# A nanobody against a mixed helix and strand surface

How do you grip a surface that is mostly greasy, yet has polar groups scattered through it? Our site offers leucines, phenylalanines and an isoleucine, largely on strands, beside a helical face where alanines sit next to threonine and asparagine. Covering nonpolar surface is generally favorable, but any polar group that loses its water along the way needs a new partner.

The target is a nucleotide modification associated domain-containing protein from Halobacteria, possibly just one domain of it, and the binder is a 126-residue nanobody. Every structure and outcome here is a model's prediction, and none comes from an experiment.

Here is the target: MDDGVTELEQRSRIYQDETIARIRVLEVPSSETYPRGVKYAFHYGVRGAPNPIIRFDNHHGPDELHLETETFELNRPALTTLRNAWIAALPAAKRSDWR

And here is the starting binder: EVQLVESGGGVVQPGGSLRLSCAASGFTFSDYAMHWVRQAPGKGPEWVSSISIFDEIMLYADSVKGRFTISRDNSKNTLYLQMNSLRPEDTALYYCARTLGPGFALTLNLSEFQYSSQGTLVTVSS

A model of the two together, with the target as the first chain:
Amino acid sequence: MDDGVTELEQRSRIYQDETIARIRVLEVPSSETYPRGVKYAFHYGVRGAPNPIIRFDNHHGPDELHLETETFELNRPALTTLRNAWIAALPAAKRSDWR
Amino acid sequence: EVQLVESGGGVVQPGGSLRLSCAASGFTFSDYAMHWVRQAPGKGPEWVSSISIFDEIMLYADSVKGRFTISRDNSKNTLYLQMNSLRPEDTALYYCARTLGPGFALTLNLSEFQYSSQGTLVTVSS
């Protein structure tokens, strides 16, 4: 069943230090919640932890940055900006995995 | 040697505006996230705002959101804070700060910043 959702990117990696990095980008029907027709998450954190080290997502509609326990609303950044910012926020040794 | 020098503080009435500047030297300015932190008399330091190496990613404390605007000019190695609709509770020494390491490492852990030595005083009183 095609409900108008297409997975554009899904990739994850678990590291030896028990962290996980994950990208998920979905094409979704355009709506008030997703006016650009994209739902995304760029995640880095400790496996099983309740809060990320860093995460960019628009799960609830607004573009959000989650830094540990804090959440900030962003002013509609381009998806390429979000990807590059997320890669830059990874520990240096892990960045090449995602370029 | 990393140097950060603030200017633009002063005395202003409630509702007024000030623009703070922070001149940076001794490092590649455009490679670092930059921050404003303030300390009111008798209080601990309070994070105010951060700007990433990406122009579209700026963060604000709830207490200043909508009133303050952080910006940077990489060609002049200068960080700015435009402060509008100032209130008496904004009275503080304002410090600019750099992340300890280069890149996008935006953190709200104030112990992970490298601060200016002096700060610039903002006093909001009628």
């Amino acid at each position: 069943m095609d409900d108008g959702v297409t997975e554009l990117e899904q990739r994850s990696r678990i590291y030896q230090d028990e962290t996980i990095a994950r990208i998920r980008v979905l094409e979704v029907p355009s709506s008030e919640t997703y006016p650009r027709g994209v739902k995304y998450a760029f995640h880095y954190g400790v496996r099983g932890a309740p809060n990320p080290i860093i995460r960019f997502d628009n799960h609830h509609g607004p573009d959000e940055l989650h830094l540990e326990t804090e959440t900030f609303e962003l002013n509609r950044p381009a998806l390429t900006t979000l990807r590059n910012a997320w890669i830059a926020a990874l520990p240096a040794a892990k960045r090449s995995d995602w370029r | 040697e990393v140097q950060l020098v603030e200017s633009g503080g002063g005395v202003v009435q409630p509702g007024g505006s000030l623009r703070l500047s922070c001149a940076a030297s001794g490092f590649t300015f455009s490679d670092y996230a930059m921050h404003w932190v303030r300390q009111a008399p008798g209080k601990g330091p309070e994070w105010v705002s951060s700007i990433s190496i990406f122009d579209e990613i700026m963060l604000y404390a709830d207490s200043v959101k909508g009133r303050f605007t952080i910006s940077r000019d990489n060609s002049k190695n200068t960080l700015y804070l435009q402060m509008n609709s100032l209130r008496p509770e904004d009275t503080a020494l304002y410090y600019c700060a750099r992340t300890l390491g280069p890149g996008f490492a935006l953190t709200l852990n104030l112990s992970e910043f490298q601060y200016s030595s002096q700060g610039t005083l903002v006093t909001v009183s009628s």

Numbering runs sequentially along each chain, without an antibody scheme. At the outset, the binder's F54 and E56 face the target's helical side, its W47, I57, L59 and L108 face the strand side, and its F104 touches both. Each round makes one or two swaps in the best design so far, which we'll call the reference.

## Binder loop positions off the contact surface

We begin with G101->T, in the binder's third hypervariable loop, where the glycine makes no lasting contact with the target. Binding-wise, the variant is predicted to be improved, and it becomes the reference. The threonine makes no lasting contact either, so contacts don't explain the gain. Perhaps a branched side chain limits the loop's flexibility.

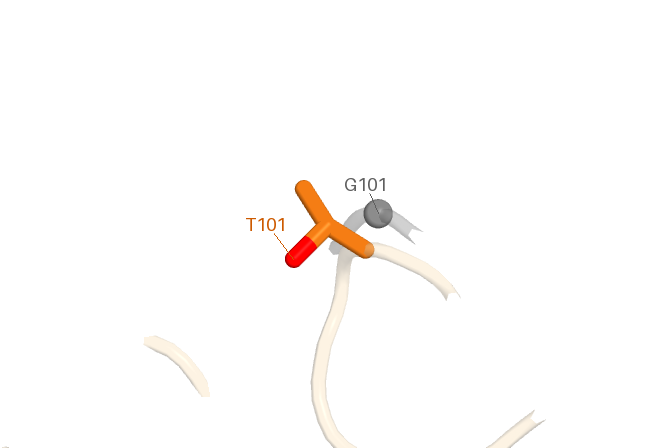
G101->T, with the old residue gray and the new one orange; target residues, blue in these close-ups, are too distant to appear here. The close-ups each come from a single predicted structure, whose polar contacts are dashed; a bond that most other predictions lack is treated as absent in the text.

Next is D55->P, in the second hypervariable loop. The aspartate sits between two contacting residues but has no steady partner on the target. If this swap is made, binding is likely to be better, so we carry it forward with T101. Proline finds no partner either. Its ring restricts the backbone, which may help hold its neighbors in place.

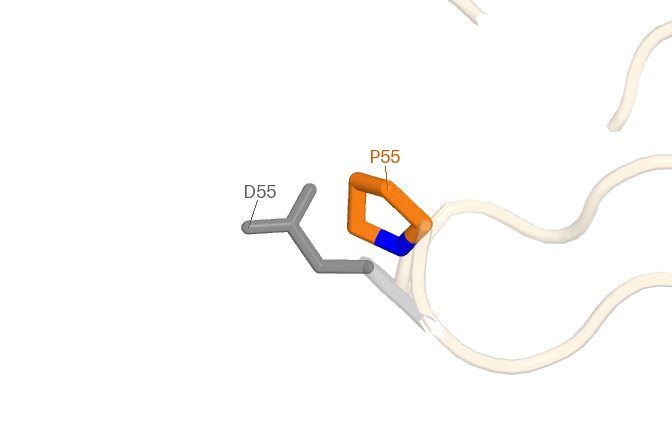
D55->P, with no target residue near enough to draw.

Let's talk about Q114->V, at the far end of the third loop, where the glutamine stays clear of the target. It doesn't appreciably change predicted binding, and we keep Q114. Valine also stays clear, which probably accounts for the indifference.

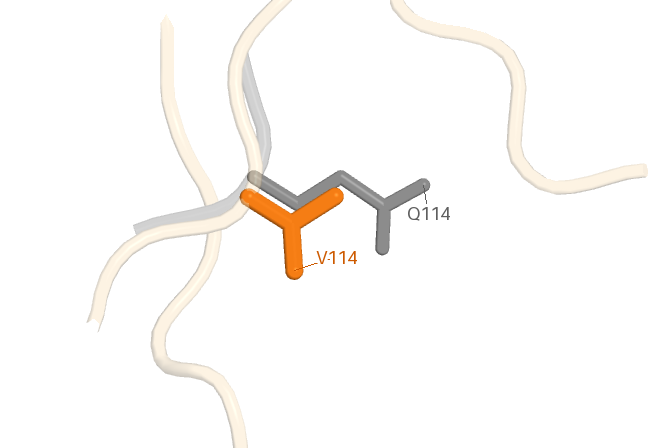
Q114->V, with no target residue in range.

## The helical face and its borders

F54->Y adds a hydroxyl to a binder ring that lies against the target's T81, N84, A85 and A88. Owing to this swap, the modelled complex weakens greatly, and F54 stays. Tyrosine holds no steady contact. The binder's P55 and I57 pick up helix contacts, while its E56 loses the target's P77 and T81. I infer that the hydroxyl is hard to accommodate and displaces the loop.

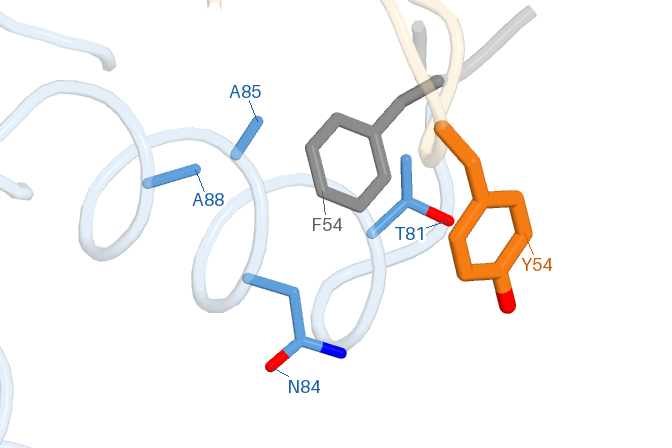
F54->Y beside the target's T81, N84, A85 and A88.

The binder's E56 rests on the target's P77 and T81, and hydrogen-bonds to T81 and the backbone of A78. Now, when it comes to E56->T, predicted binding gets far worse, so the reference stands. The variant can't be placed reliably on the target, leaving no new contacts to read. Threonine may be too short to reach those hydrogen-bond partners.

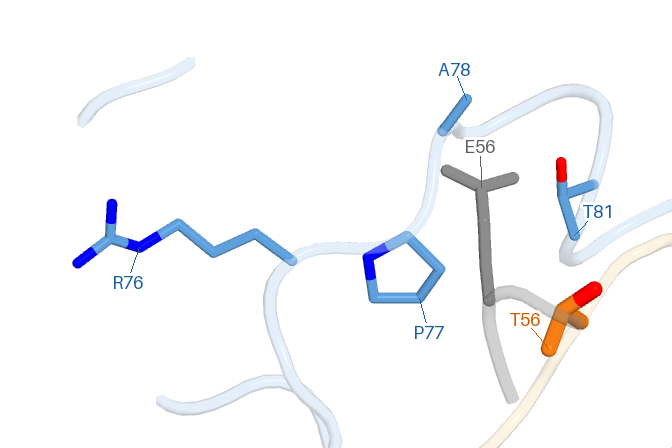
E56->T, laid onto the earlier design's pose, with the target's R76, P77, A78 and T81.

This round combines F104->Y + L108->I. The binder's F104 spans the target's I54 and F56 on the strand side and A85, A88 and A89 on the helix, while L108 leans on the target's F72. The predicted binding outcome, compared with the reference, is a loss, and neither swap is kept. I108 still meets F72, but Y104 only grazes A88. That suggests a hydroxyl is unwelcome in this nonpolar patch, though we can't separate the two swaps.

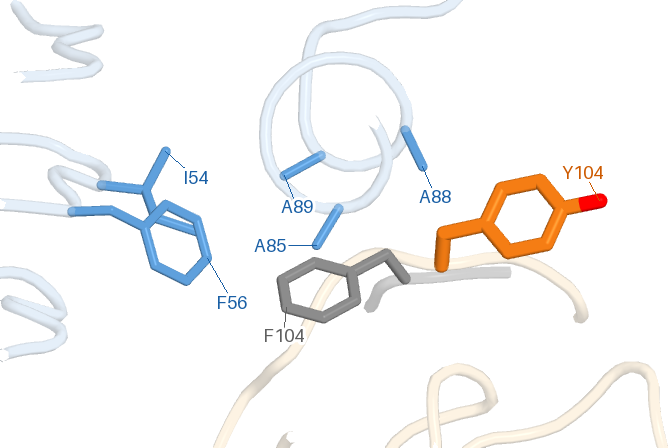
F104->Y among the target's I54, F56, A85, A88 and A89.

E56->F puts an aromatic ring where the glutamate meets the target's P77, A78 and T81. Binding-wise, this variant is predicted to be severely impaired, and we set it aside. The new ring finds no stable contact. The binder's F54 loses the target's N84, A85 and A88, as P55 moves against the helix. Removing the hydrogen bonds plausibly lets the loop slip.

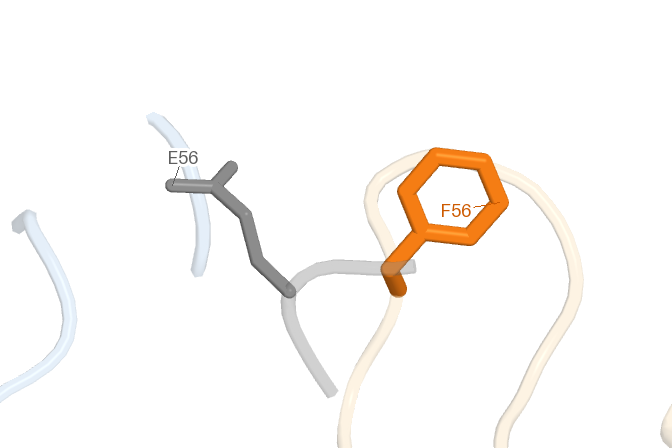
E56->F, with the old binder laid onto the new pose and no target residue close enough to show.

Consider F54->N + F104->M, which replaces both the ring lying along the target's helix and the ring bridging helix and strand. If these swaps are made, binding is likely to be much poorer, so both phenylalanines stay. No trustworthy arrangement of the complex emerges. Lost aromatic packing is a reasonable guess, but we can't apportion the blame.

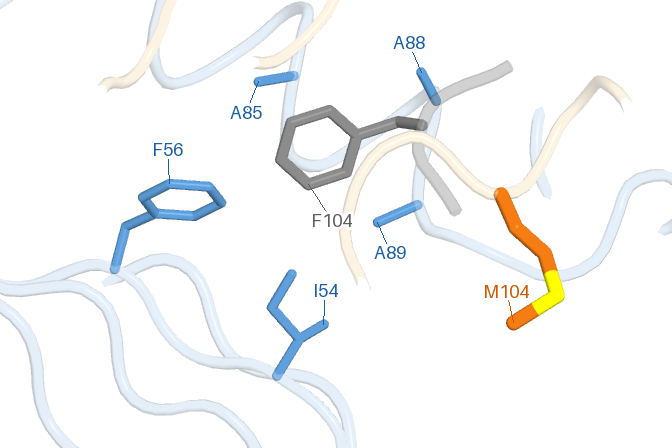
F104->M, laid onto the earlier design's pose, with the target's I54, F56, A85, A88 and A89.

## Along the binder's second and third loops

Let's talk about Q114->I, again replacing a glutamine with no regular target contact. It leaves predicted binding about the same, and the reference is unchanged. Isoleucine, like valine, doesn't engage the target, so the added nonpolar surface apparently has nothing to cover.

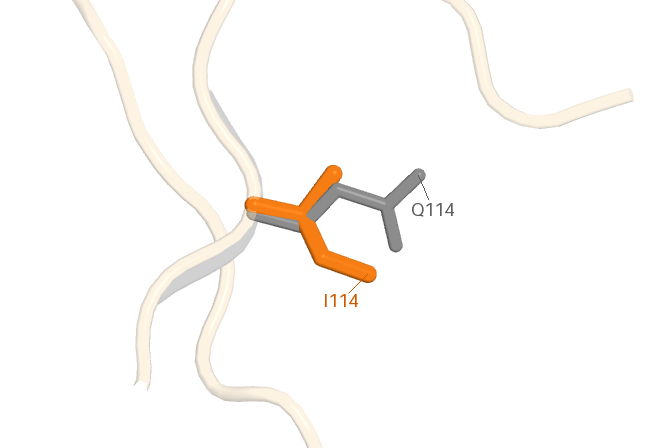
Q114->I, with the target too distant to draw.

F104->N puts a small amide in place of the ring that touches the target's I54, F56, A85, A88 and A89. Owing to this swap, the complex is expected to weaken sharply, and we keep F104. Asparagine merely brushes A88 and A89. The binder's L106 and L108 gain the target's L67, but its F54 loses A88, its I57 loses T81, and its K65 loses a salt bridge to the target's E73. The patch seems to need a large nonpolar occupant to keep the binder seated.

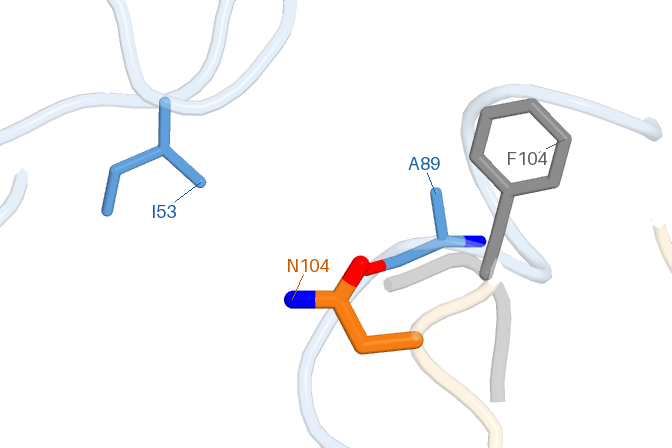
F104->N, with the old binder laid onto the new pose, near the target's I53 and A89.

The binder's M58 only skims the target's E73 and L74, and its A105 has no persistent contact. Now, when it comes to M58->A + A105->N, predicted binding gets better, and both swaps join T101 and P55 in the reference. A58 skims the same residues and N105 remains unengaged, so the contacts offer no explanation. The credit goes to the pair.

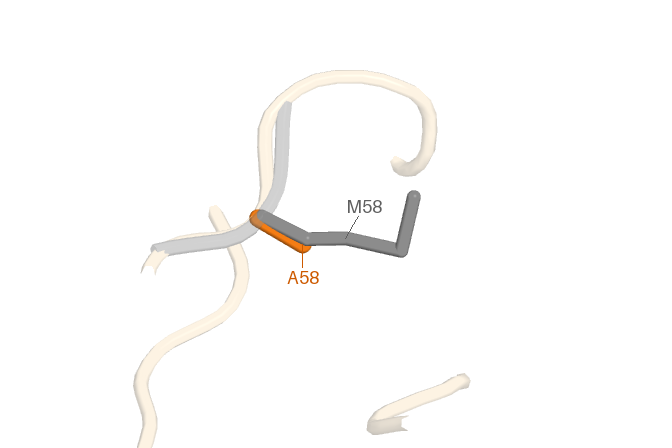
M58->A, with no target residue within drawing distance.

S52->L + L110->I changes two binder residues that have no steady hold on the target. Against our updated reference, the predicted binding outcome is a heavy loss, and we drop both. The binder has no dependable placement. Leucine might crowd the second loop, or isoleucine might disturb the third, but the contacts can't tell us.

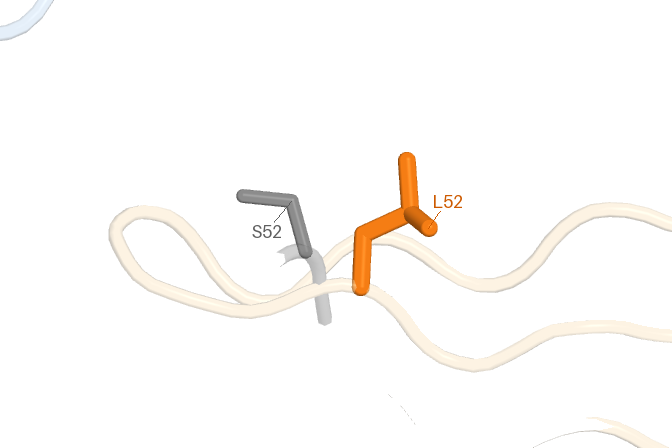
S52->L, with no target residue close enough to appear.

## The strand surface and the loop beside the helix

L59->R changes a binder leucine that nestles against the target's L65 and F72. Binding-wise, the variant is predicted to be badly impaired, so L59 stays. The modelled complex is too uncertain to give new contacts. A long, charged side chain is probably a poor match for those two oily strand residues, which offer nothing to replace its water.

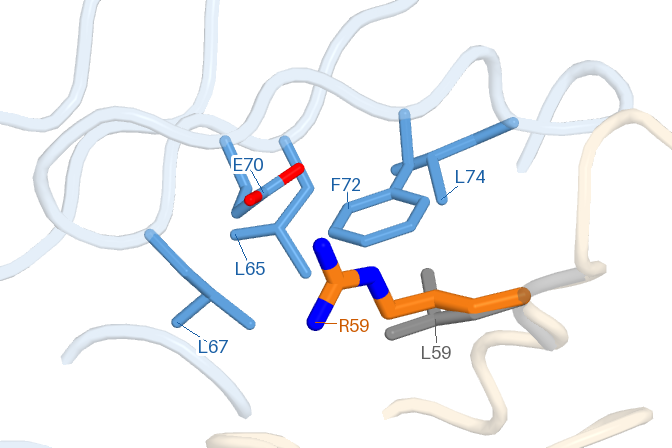
L59->R, laid onto the earlier design's pose, with the target's L65, L67, E70, F72 and L74.

E56->G removes the side chain that reaches the target's P77, A78 and T81. If we make this swap, binding is likely to be far poorer, and so we retain the glutamate. Glycine manages only a glancing touch on P77, and the hydrogen bonds are gone. Since glycine adds no bulk, crowding alone seems unable to explain this position's sensitivity.

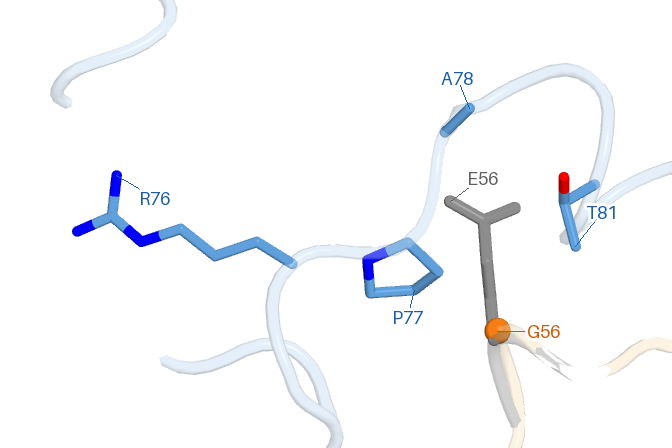
E56->G beside the target's R76, P77, A78 and T81.

Let's talk about E56->D, which keeps the charge facing the target's P77, A78 and T81 but shortens the side chain by one carbon. It hurts predicted binding a great deal, and the reference holds. Aspartate still rests on P77 but forms neither hydrogen bond. So charge appears insufficient: the carboxylate probably has to reach its partners at the proper distance and angle.

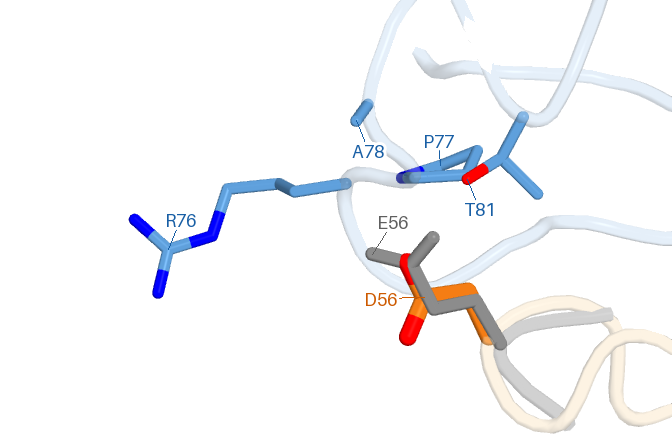
E56->D with the target's R76, P77, A78 and T81.

E56->W brings the largest side chain to the glutamate's place against the target's P77, A78 and T81. Owing to this swap, the computed complex weakens drastically, and E56 stays. Tryptophan does make contact, covering the target's P77, T81, L82 and A85, but the hydrogen bonds vanish. The binder also loses contacts from I57 to T81 and F104 to A85, along with K65's salt bridge. Broader packing apparently can't replace the polar anchor.

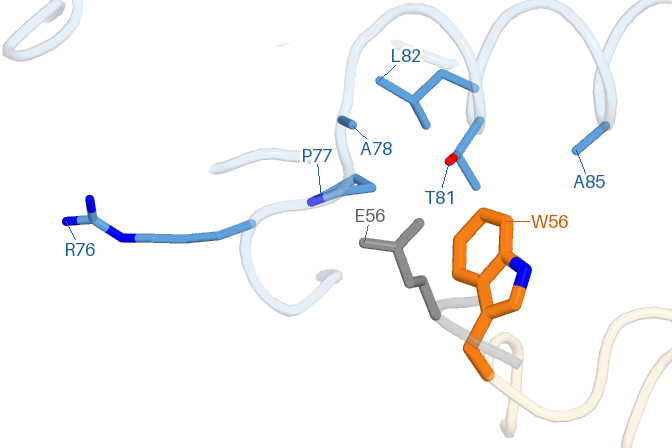
E56->W against the target's R76, P77, A78, T81, L82 and A85.

On the strand side, the binder's L59 sits against the target's L65 and F72, while its L106 lightly touches L65 and L67. Now, when it comes to L59->V + L106->M, predicted binding gets much worse, and neither is adopted. V59 retains only F72, and M106 just brushes L67. Across the interface, the binder's F54 loses the helix while P55 gains the target's A85. Altered strand packing may shift the whole binder, though either swap could be responsible.

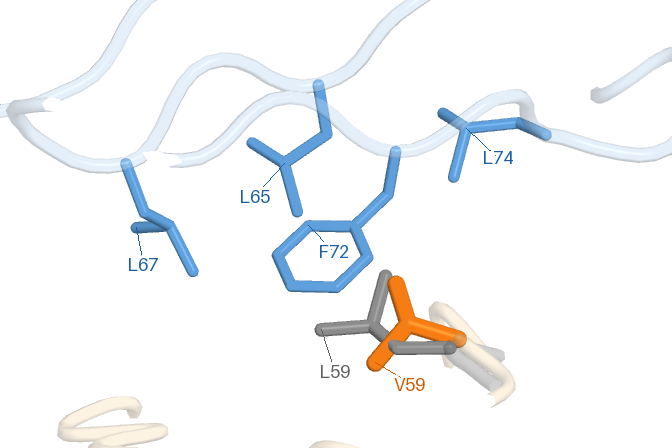
L59->V beside the target's L65, L67, F72 and L74.

## The helix and the binder's periphery

F54->T puts a small polar residue where the reference's ring lies across the target's N84, A85 and A88. The predicted binding outcome, relative to the reference, is a large loss, so we keep F54. Threonine makes no lasting contact. As with tyrosine, the binder's P55 and I57 gain helix contacts, and here E56 loses P77 and its hydrogen bonds. Phenylalanine's particular fit may be what positions that glutamate.

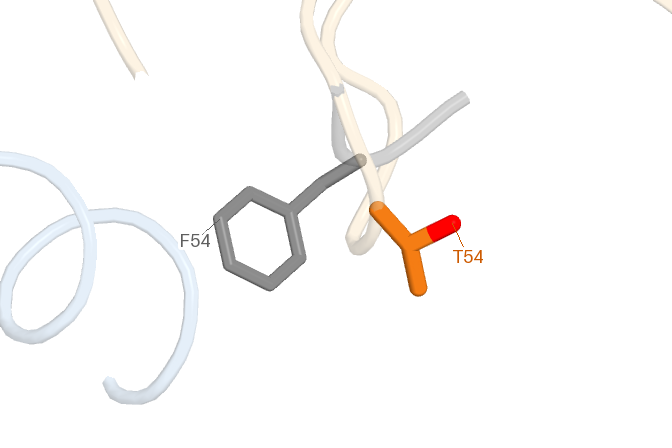
F54->T, with the old binder laid onto the new pose and no target residue in range.

E112->R + Q114->E reverses one charge and adds another, at binder positions that don't steadily touch the target. Binding-wise, the variant is predicted to be essentially unchanged, and the reference remains. Neither new residue engages the target, so these charges probably stay in water.

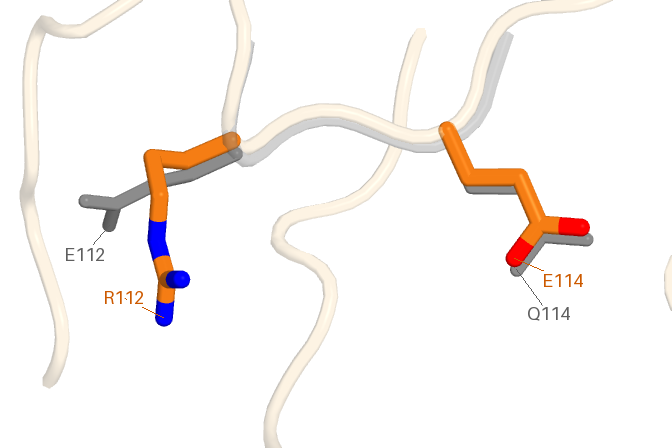
E112->R + Q114->E, with no target residue near enough to show.

## The whole interface

The best design carries D55->P + M58->A + G101->T + A105->N. It is predicted to bind far better than the start, and its interface is modelled with confidence.

Here is its sequence: EVQLVESGGGVVQPGGSLRLSCAASGFTFSDYAMHWVRQAPGKGPEWVSSISIFPEIALYADSVKGRFTISRDNSKNTLYLQMNSLRPEDTALYYCARTLTPGFNLTLNLSEFQYSSQGTLVTVSS

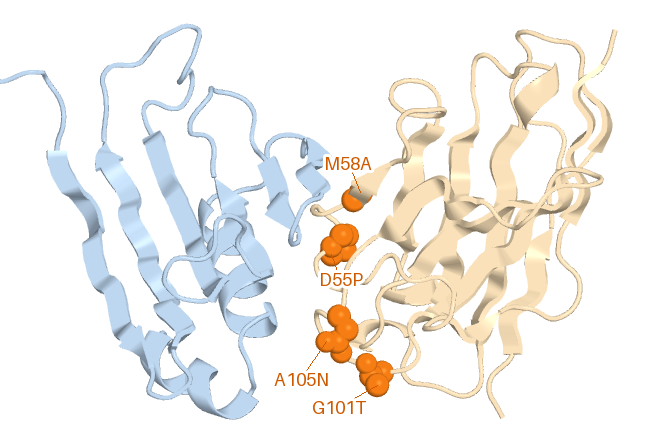
The final complex, with the target pale blue, the binder pale orange and side chains that differ from the start as orange spheres.

So what does this target want? The predictions favor phenylalanine at binder position 54, lying along the helix, and at 104, bridging helix and strand. They favor glutamate at 56, long enough to hydrogen-bond to the target's T81 and A78 backbone, and leucine at 59, against its L65 and F72.

Around that core, the binder's W47 and L108 cover the target's F72, its I57 meets the target's F56, L74 and T81, and its K65 pairs with E73. None of those supporting positions is tested alone, so their preferences are less certain.

The predicted gains come from positions with little or no target contact, possibly through loop shape. Such positions aren't automatically safe, as the paired swaps at 52 and 110 show, although 112 and 114 tolerate what is tried. Above all, the predictions argue against adding polarity to either phenylalanine or shrinking it, putting arginine at 59, or trading the glutamate's reach and hydrogen bonds for a shorter or aromatic side chain.